Antibody substitutions against a Metallosphaera UPF0033 domain-containing protein

Target, the UPF0033 domain-containing protein from Metallosphaera: MLFMELDLTGLCCAVPQLTLYSALKKLKPGMEIRIITDDKVVLERDIIPLLSTNDMDYSVKQDQDNFVVTAFKRY

Starting antibody Fv, with each chain numbered sequentially: VH: QVQLQESGPGLVKPSQTLSLTCSFSGFSLSTDDSLVGWIRQPSGKGLEWLAYIFDEDFITYNPSLKSRLTISKDTSKNQVSLKITSVTAADTAVYFCARFDLQLNYYWGQGTLVTVSS VL: DIQMTQSTSSLSASVGDRVTITCRASQRISKAVAWYQQKPGKAVKLLIYYTNKLASGVPSRFSGSGSGTDYTLTISSLQQEDFATYFCQQEYNLPSTFGQGTKLEIK

Computed backbone of the complex, before any changes:
């Protein structure tokens, strides 16, 4: 399975949302994306809503001080 | 070297449509990811953002002005345009375009004055 | 919308002075604050982003701090070229909003 990773830790402002938006436009069916953030606000305000708008299946795990989101596009 | 240059009419009559263009050099709208926006500053007042565009499906307008604003991107001309309909004297300002890249670099134009007067 | 308030509209200071400019947000903004320098007829220049990170090419005499709703820009030793208007910006929520500016004038 093809795999993309985005490290959004330490990023501010609109950068997390735009970086994820740009990456999702390049994601092909069958690809998995792993998204890392150290900010719960970025997770809840930027990441989760954008994944939902793109109809992606996702899971969230907490790894120490980071949130790791794994998502994939079936179609 | 990234540079932004605003172009506008200088003088516009009330009720007309104000058209502004931002031209880019040192950067390509077709290949580089960035957010481009328009900001204005009325004389002696603070800055007010107007609109941002990333692509045709990622556009944000200032809610108080949304009904009068249209932002668009022409990648073949390496330009971003803003239209403001039904202008009044309250729209008199210096208009700036700005580019925000994904590495947190901000690039602003020098601004273009637009005066709305009869 | 999140309002950004700069309580001081102008300051007078001399070359060599330490100057602090304050900005307050109407709600907590998770350190998503930038500071800009504006001189008449010149492009606006980014100084500080994410509260305390120095933008490329900006002298180290500029620094920022803050958290929650209260943020500051500090110039540790004023230079002749630092007389300008300074304003803060929040980028926590869109639409991004600006403070009204603080004009720093030569004494």
């Amino acid at each position: 399975m093809l795999f993309m990773e985005l490290d959004l830790t330490g990023l501010c402002c609109a950068v997390p949302q735009l970086t994820l938006y740009s990456a999702l436009k390049k994601l092909k069916p069958g690809m998995e994306i792993r998204i890392i953030t150290d900010d719960k606000v970025v997770l809840e305000r930027d990441i989760i809503p954008l994944l939902s708008t793109n109809d992606m299946d996702y899971s969230v795990k907490q790894d120490q001080d980071n949130f790791v989101v794994t998502a994939f596009k079936r179609y | 070297q990234v540079q932004l240059q605003e172009s506008g009419p200088g003088l516009v009559k009330p009720s007309q449509t104000l058209s502004l263009t931002c031209s880019f050099s040192g950067f390509s709208l077709s290949t580089d990811d960035s957010l481009v926006g328009w900001i204005r500053q009325p004389s002696g007042k603070g800055l007010e953002w107007l609109a941002y565009i990333f692509d045709e499906d990622f556009i944000t307008y200032n809610p108080s002005l949304k009904s009068r604003l249209t932002i668009s991107k022409d990648t073949s001309k390496n330009q971003v345009s803003l239209k403001i309909t039904s202008v009044t004297a309250a729209d008199t300002a210096v208009y700036f375009c700005a580019r925000f890249d994904l590495q947190l670099n901000y690039y602003w134009g020098q601004g273009t004055l637009v005066t709305v007067s009869s | 919308d999140i309002q950004m308030t700069q309580s001081t509209s102008s300051l007078s200071a001399s070359v060599g002075d330490r100057v602090t400019i304050t900005c307050r947000a109407s709600q907590r903004i998770s350190k998503a604050v930038a500071w800009y320098q504006q001189k008449p007829g010149k492009a606006v220049k980014l100084l500080i982003y994410y509260t305390n990170k120095l933008a490329s090419g900006v002298p180290s005499r500029f620094s920022g701090s803050g958290s929650g709703t209260d943020y500051t820009l500090t110039i540790s030793s004023l230079q002749q070229e630092d007389f300008a208007t300074y304003f803060c910006q929040q980028e926590y929520n869109l639409p991004s909003t600006f403070g009204q500016g603080t004009k720093l004038e030569i004494k």

All structures and binding effects here are computed predictions, not experimental findings.

Problem: What is the predicted binding outcome of light-chain Y92D/N93Q?

Solution: A reduction. CDR-L3 trades an aromatic ring for an acid and lengthens an amide. Neither design can be placed reliably on the target, so contacts offer no explanation. The start remains the working design.

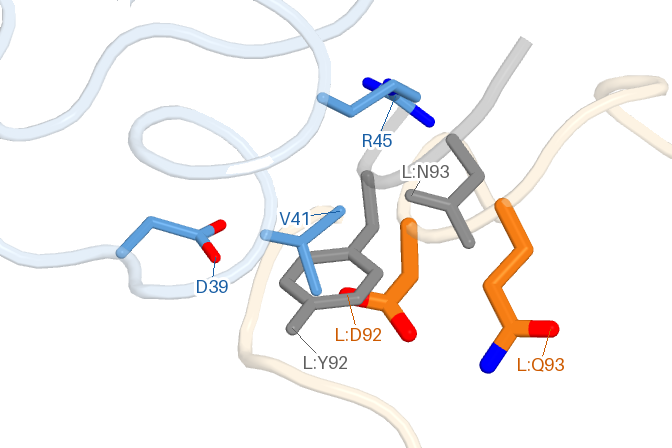
Light-chain Y92D/N93Q overlaid near target D39, V41 and R45, with old side chains gray, new ones orange and target residues blue. Throughout, dashed lines are the polar contacts of just the one model drawn; the description keeps to bonds found in a majority of the models.

Problem: Which direction does predicted binding move with heavy-chain D57L and light-chain E91Y?

Solution: Downward. Two acids give way to bulky, uncharged side chains, and the binding position stays uncertain. Neither substitution is kept.

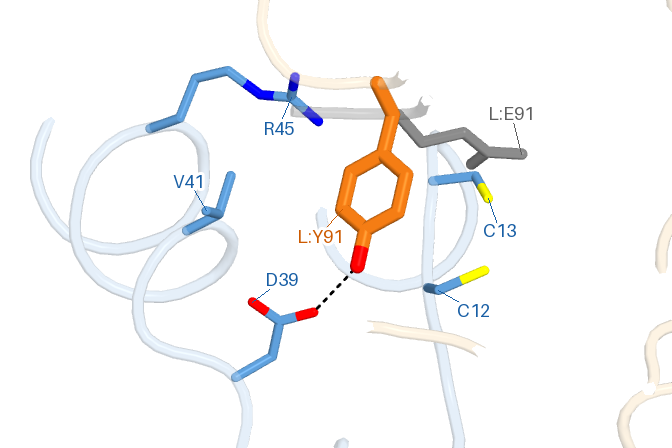
Light-chain E91Y overlaid near target C12, C13, D39 and R45.

Problem: If we introduce heavy-chain F100L/L104I and light-chain A32V, should we expect improvement?

Solution: No, expect no meaningful change. The variant does settle into a position, with aliphatic heavy-chain L100 and I104 against the hydrophobic target V15. Light-chain V32 only grazes target C12, C13 and D39. The working design stays.

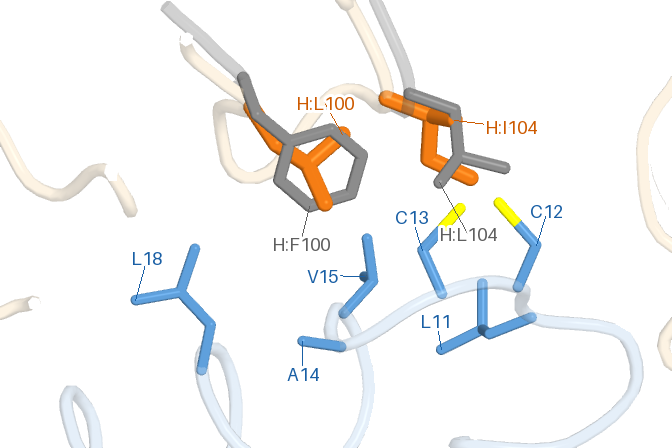
Heavy-chain F100L/L104I near target A14, V15 and L18.

Problem: Is predicted binding better after heavy-chain F58I and light-chain A32L/Y92D, or not?

Solution: It is worse, and the variant is dropped. Two aromatic rings go and a CDR-L1 side chain grows, but no dependable complex shows which matters.

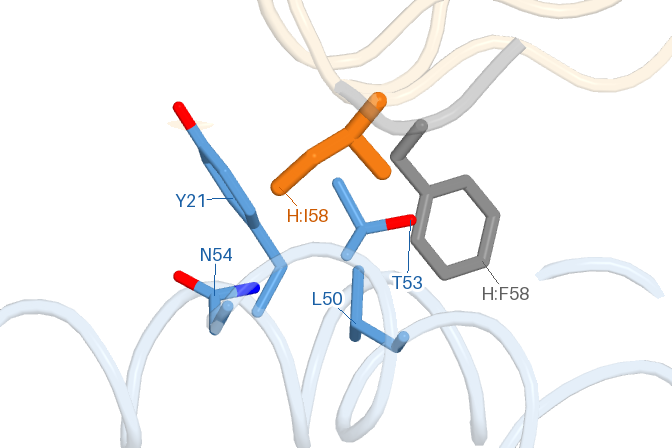
Heavy-chain F58I overlaid near target Y21, L50, T53 and N54.

Problem: What is the computed binding outcome of heavy-chain D55Q/Y106I?

Solution: A reduction. CDR-H2 loses a negative charge and CDR-H3 a ring, with placement too uncertain to suggest a cause. Both substitutions are discarded.

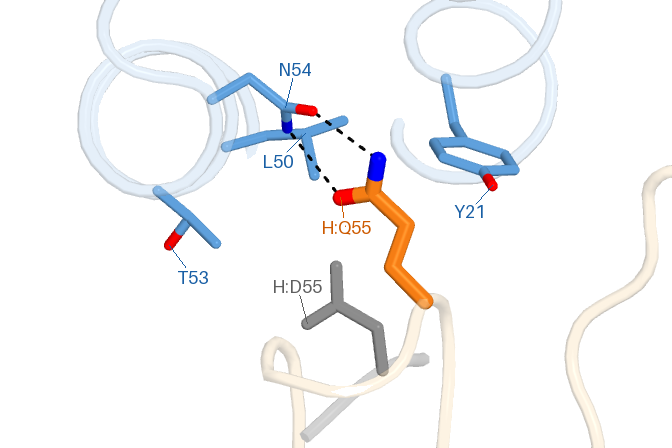
Heavy-chain D55Q overlaid near target Y21, L50, T53 and N54.

Problem: Which way does modelled binding move with heavy-chain L102Y and light-chain S30N/Y50T?

Solution: Downward. CDR-H3 gains a ring, CDR-L1 gains an amide and CDR-L2 loses a ring. Contacts remain unresolved, and the working design stands.

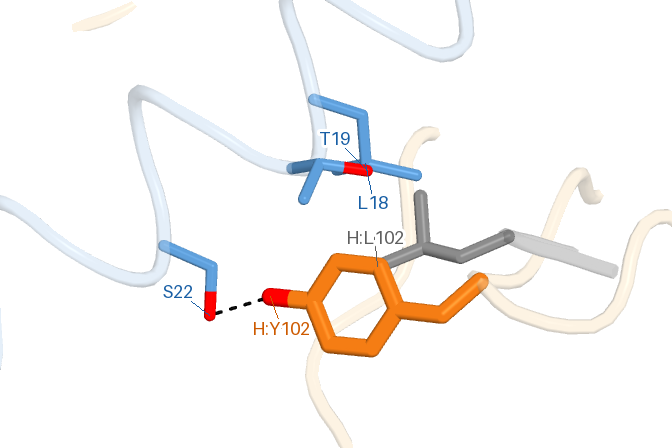
Heavy-chain L102Y near target L18, T19 and S22.

Problem: Should we expect heavy-chain F100Y and light-chain Y49N to improve the binder?

Solution: No, expect about the same binding. Heavy-chain Y100, with its added hydroxyl, just brushes target L18, while light-chain N49 in the framework makes no lasting contact. Neither is adopted.

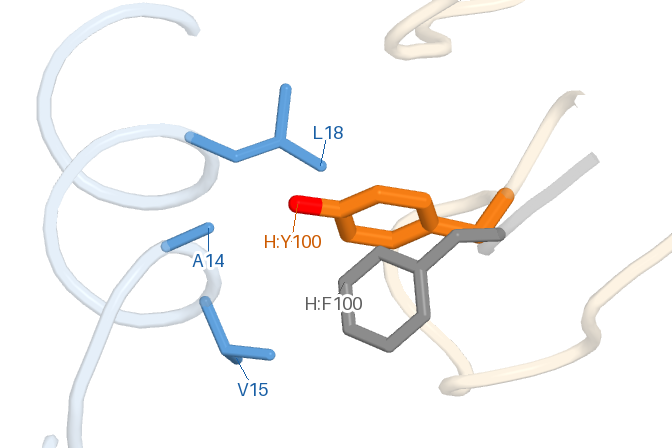
Heavy-chain F100Y near target A14, V15 and L18.

Problem: Is computed binding better after heavy-chain F54T/D55Q and light-chain Y92V, or not?

Solution: No, it is worse. Removing two rings and a charge across CDR-H2 and CDR-L3 yields no trustworthy complex to interpret. The start is still the working design.

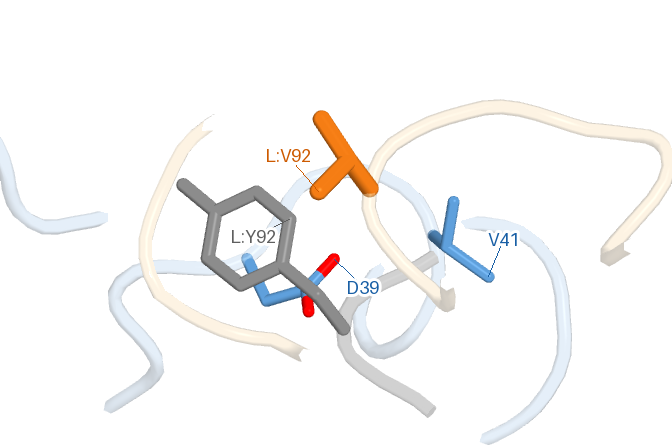
Light-chain Y92V overlaid near target D39 and V41.

Problem: What binding outcome is predicted for heavy-chain F58D and light-chain L94F?

Solution: A reduction, so both are set aside. An acid replaces a CDR-H2 ring and CDR-L3 gains bulk, again without reliable contacts to explain the result.

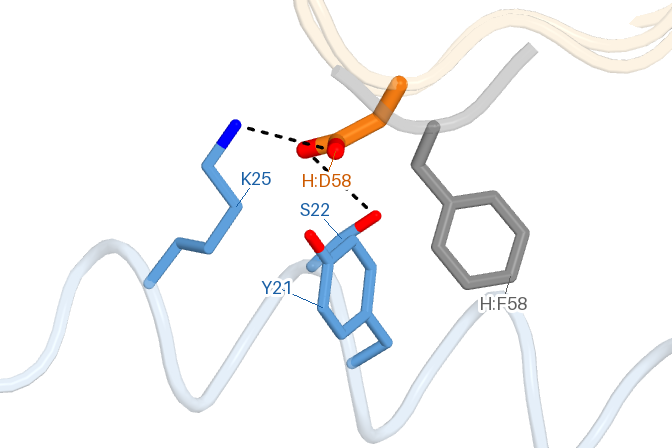
Heavy-chain F58D overlaid near target Y21, S22 and K25.

Problem: Which direction does predicted binding move with heavy-chain F58M/F100L and light-chain A32N?

Solution: Upward, and this becomes the working design. Where the start has no settled position, heavy-chain M58 in CDR-H2 now rests on target Q17 and Y21, and heavy-chain L100 in CDR-H3 on target A14, V15 and L18. Light-chain N32 in CDR-L1 meets target C12.

Methionine and leucine plausibly suit this largely hydrophobic helical surface. However, heavy-chain F100L also appears in an earlier neutral variant, so it cannot take the credit alone.

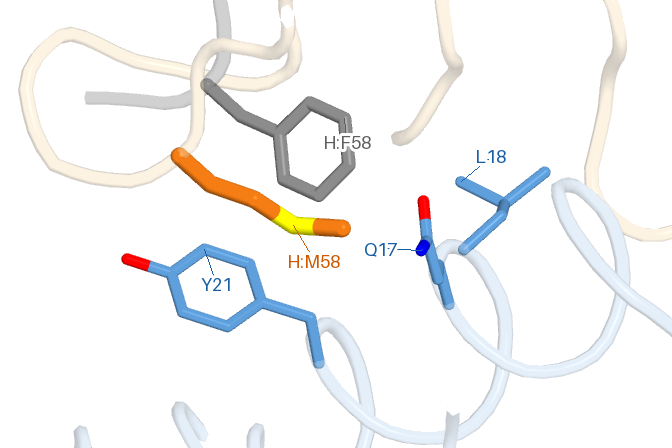
Heavy-chain F58M near target Q17, L18 and Y21.

Problem: If we introduce heavy-chain S34D and light-chain Y50E, should we expect improvement?

Solution: No, expect a decline. In the working design, heavy-chain S34 in CDR-H1 grazes target L18, and light-chain Y50 in CDR-L2 lies against target G10 and C12. The variant loses its reliable placement, perhaps because acids are costly to bury against uncharged surfaces. It is dropped.

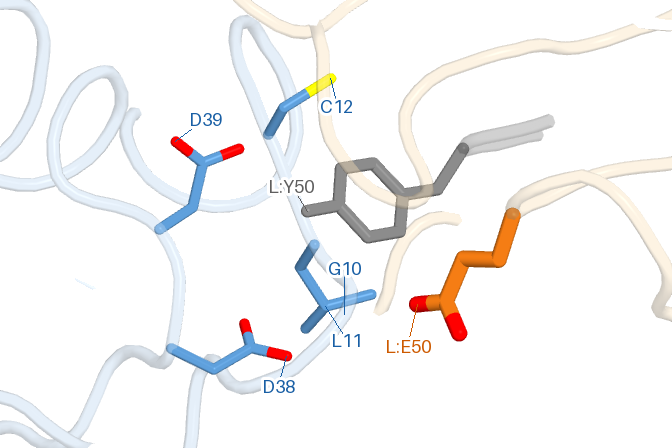
Light-chain Y50E overlaid near target G10, C12, D38 and D39.

Problem: Is predicted binding better after heavy-chain L104H and light-chain N32I/K53R, or not?

Solution: Yes, far better, and all three join the working design. Heavy-chain H104 in CDR-H3 keeps leucine's contact with target V15 and adds C13. Light-chain I32 meets target C13 instead of C12. In CDR-L2, light-chain R53 hydrogen-bonds to the backbone of target G10, which lysine merely lies against.

The antibody also shifts. Heavy-chain M58 gains target L18 and light-chain Y50 gains target C13, while heavy-chain F54, L100 and L102 lose their packing with target S22, L18 and T19, respectively. A closer fit around the target's cysteine-bearing loop may explain the gain, though no substitution is isolated.

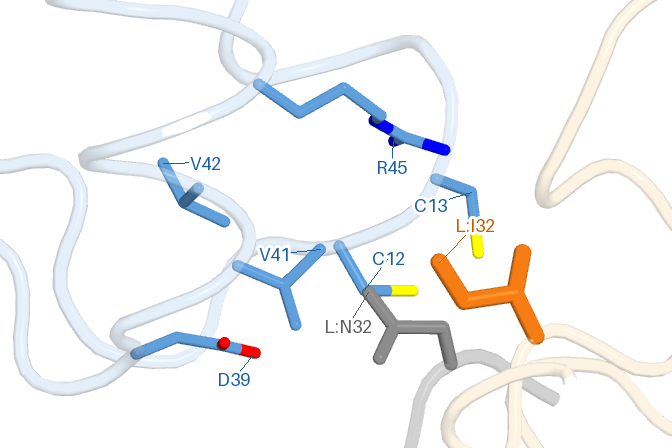
Light-chain N32I near target C12, C13, D39 and V41.

Problem: What is the modelled binding outcome of heavy-chain M58F and light-chain S96Y?

Solution: An improvement, and both are carried forward. The restored heavy-chain F58 covers target Q17, L18 and Y21, just as methionine does. Light-chain position 96 in CDR-L3 has no consistent target contact before or after, and heavy-chain L100 loses its packing with target V15. A rigid ring may fit the helix better, but the contacts do not explain the gain.

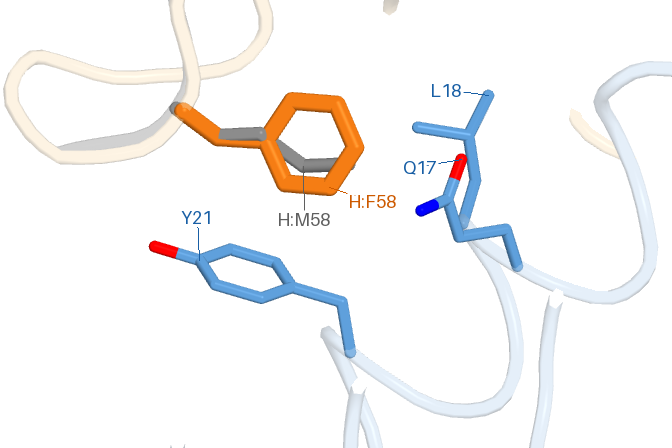
Heavy-chain M58F near target Q17, L18 and Y21.

Problem: Which way does computed binding move with heavy-chain L100I/Q103Y/H104G?

Solution: Sharply downward, so the working design stays. Heavy-chain H104 sits against target C13 and V15, whereas glycine only skims V15. Heavy-chain position 100 makes faint contacts either way, and position 103 no steady ones. Heavy-chain F54 regains target S22 as heavy-chain F58 loses target L18. Removing the histidine ring is a plausible, unproven cause.

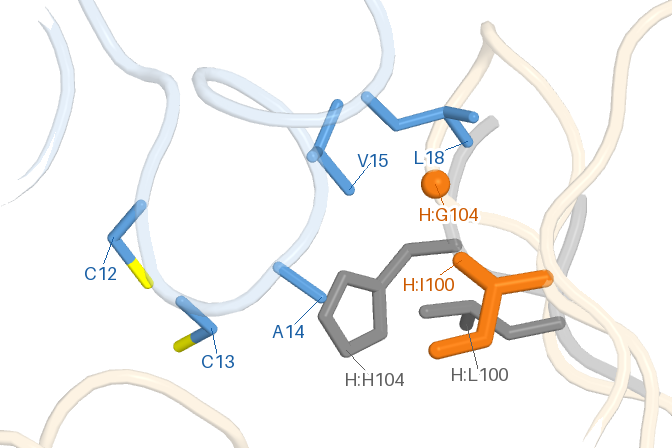
Heavy-chain L100I/H104G near target C13, A14, V15 and L18.

Problem: Should we expect improvement from heavy-chain D55I and light-chain Y50W/Y92E?

Solution: No, expect a steep decline. In the working design, heavy-chain D55 hydrogen-bonds to target Y21 and forms a salt bridge with target K25. Light-chain Y50 covers target C12 and C13 and hydrogen-bonds to target D39, while the light-chain Y92 backbone bonds to target R45.

Isoleucine cannot reproduce the acid's bonds, and tryptophan is larger than tyrosine and lacks its hydroxyl. That may be why the variant has no dependable placement. It is discarded.

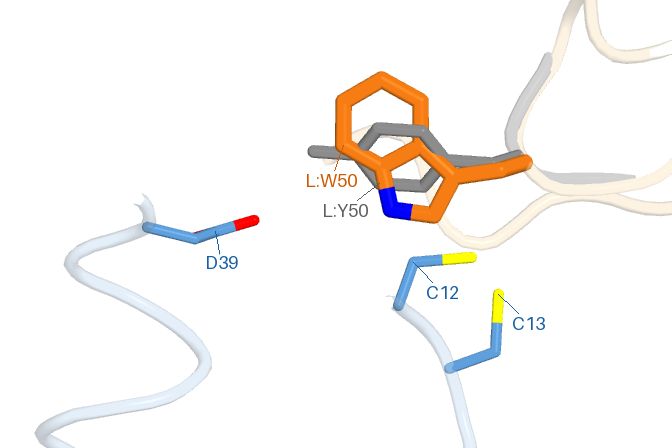
Light-chain Y50W overlaid near target C12, C13 and D39.

Problem: Is modelled binding better after heavy-chain D55M/L102V and light-chain Y50I, or not?

Solution: It is far worse, and none is kept. Nonpolar side chains replace the partners of target Y21, K25 and D39, and heavy-chain L102, which rests on target L18, is shortened. Lost polar bonds may contribute, but the variant's position is too uncertain to confirm this.

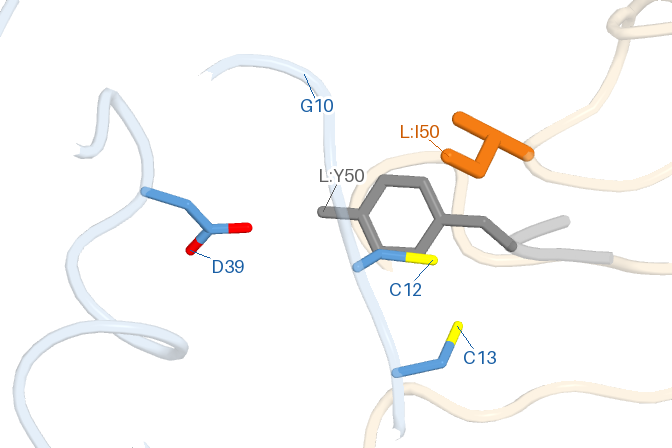
Light-chain Y50I near target G10, C12, C13 and D39.

Problem: What is the predicted binding outcome of heavy-chain L35T/D55N and light-chain R53N?

Solution: A large reduction, leaving the working design unchanged. Heavy-chain position 35 in CDR-H1 trades target L18 for A14. Heavy-chain N55 loses the salt bridge to target K25 and scarcely reaches Y21. Light-chain N53 keeps the bond to target G10 but loses C12.

As the antibody shifts, heavy-chain F58 swaps target L18 for L50, heavy-chain L100 settles onto target A14 and V15, and light-chain I32 and Y49 lose the target cysteines. Asparagine resembles aspartate in shape, so charge may matter at heavy-chain 55, although the other substitutions could also be responsible.

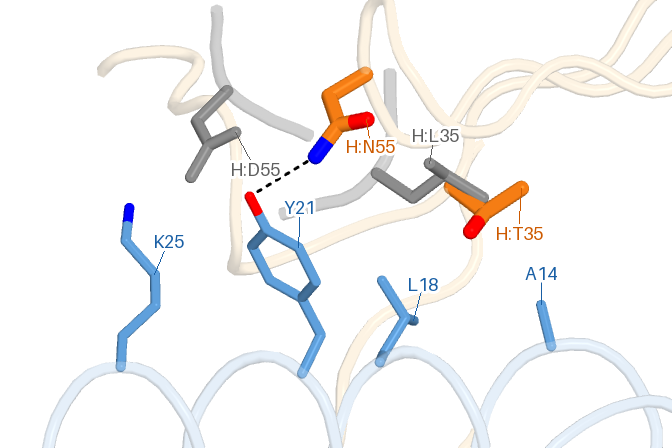
Heavy-chain L35T/D55N near target A14, L18, Y21 and K25.

The best design overall carries heavy-chain F100L/L104H and light-chain A32I/K53R/S96Y. It is predicted to bind far better than the start, with moderate confidence in its interface.

Its sequence is: VH: QVQLQESGPGLVKPSQTLSLTCSFSGFSLSTDDSLVGWIRQPSGKGLEWLAYIFDEDFITYNPSLKSRLTISKDTSKNQVSLKITSVTAADTAVYFCARLDLQHNYYWGQGTLVTVSS VL: DIQMTQSTSSLSASVGDRVTITCRASQRISKIVAWYQQKPGKAVKLLIYYTNRLASGVPSRFSGSGSGTDYTLTISSLQQEDFATYFCQQEYNLPYTFGQGTKLEIK

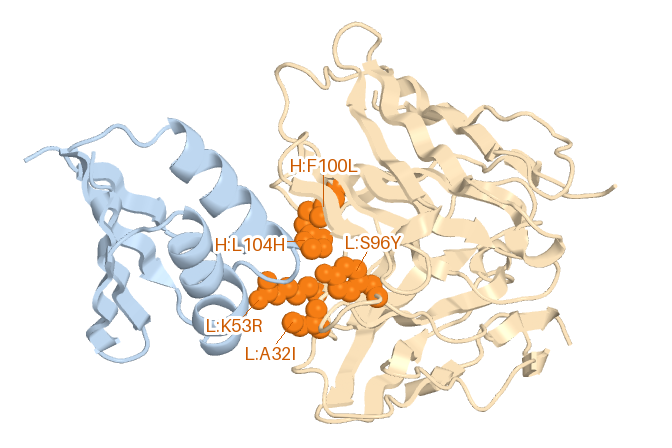
The whole final complex, with the target pale blue, the binder pale orange and side chains that differ from the start as orange spheres.

Along the target helix, the predictions favor hydrophobic packing edged by polar bonds. Heavy-chain L35 and L102 meet target L18, and aromatic heavy-chain F54 and F58 cover target L18 and Y21. Acidic heavy-chain D33 bonds to target S22, and heavy-chain D55 to target Y21 and K25.

Around target C12 and C13, they favor substantial side chains: heavy-chain H104 and light-chain I32, Y49, Y50 and R53. The last two also hydrogen-bond to target D39 and G10, respectively, while light-chain E91 and Y92 hold target R45 through their backbones.

They argue against replacing heavy-chain D55 or light-chain Y50 or Y92, and against reducing heavy-chain H104 to glycine. Every variant doing so is predicted to bind worse, though always alongside other substitutions.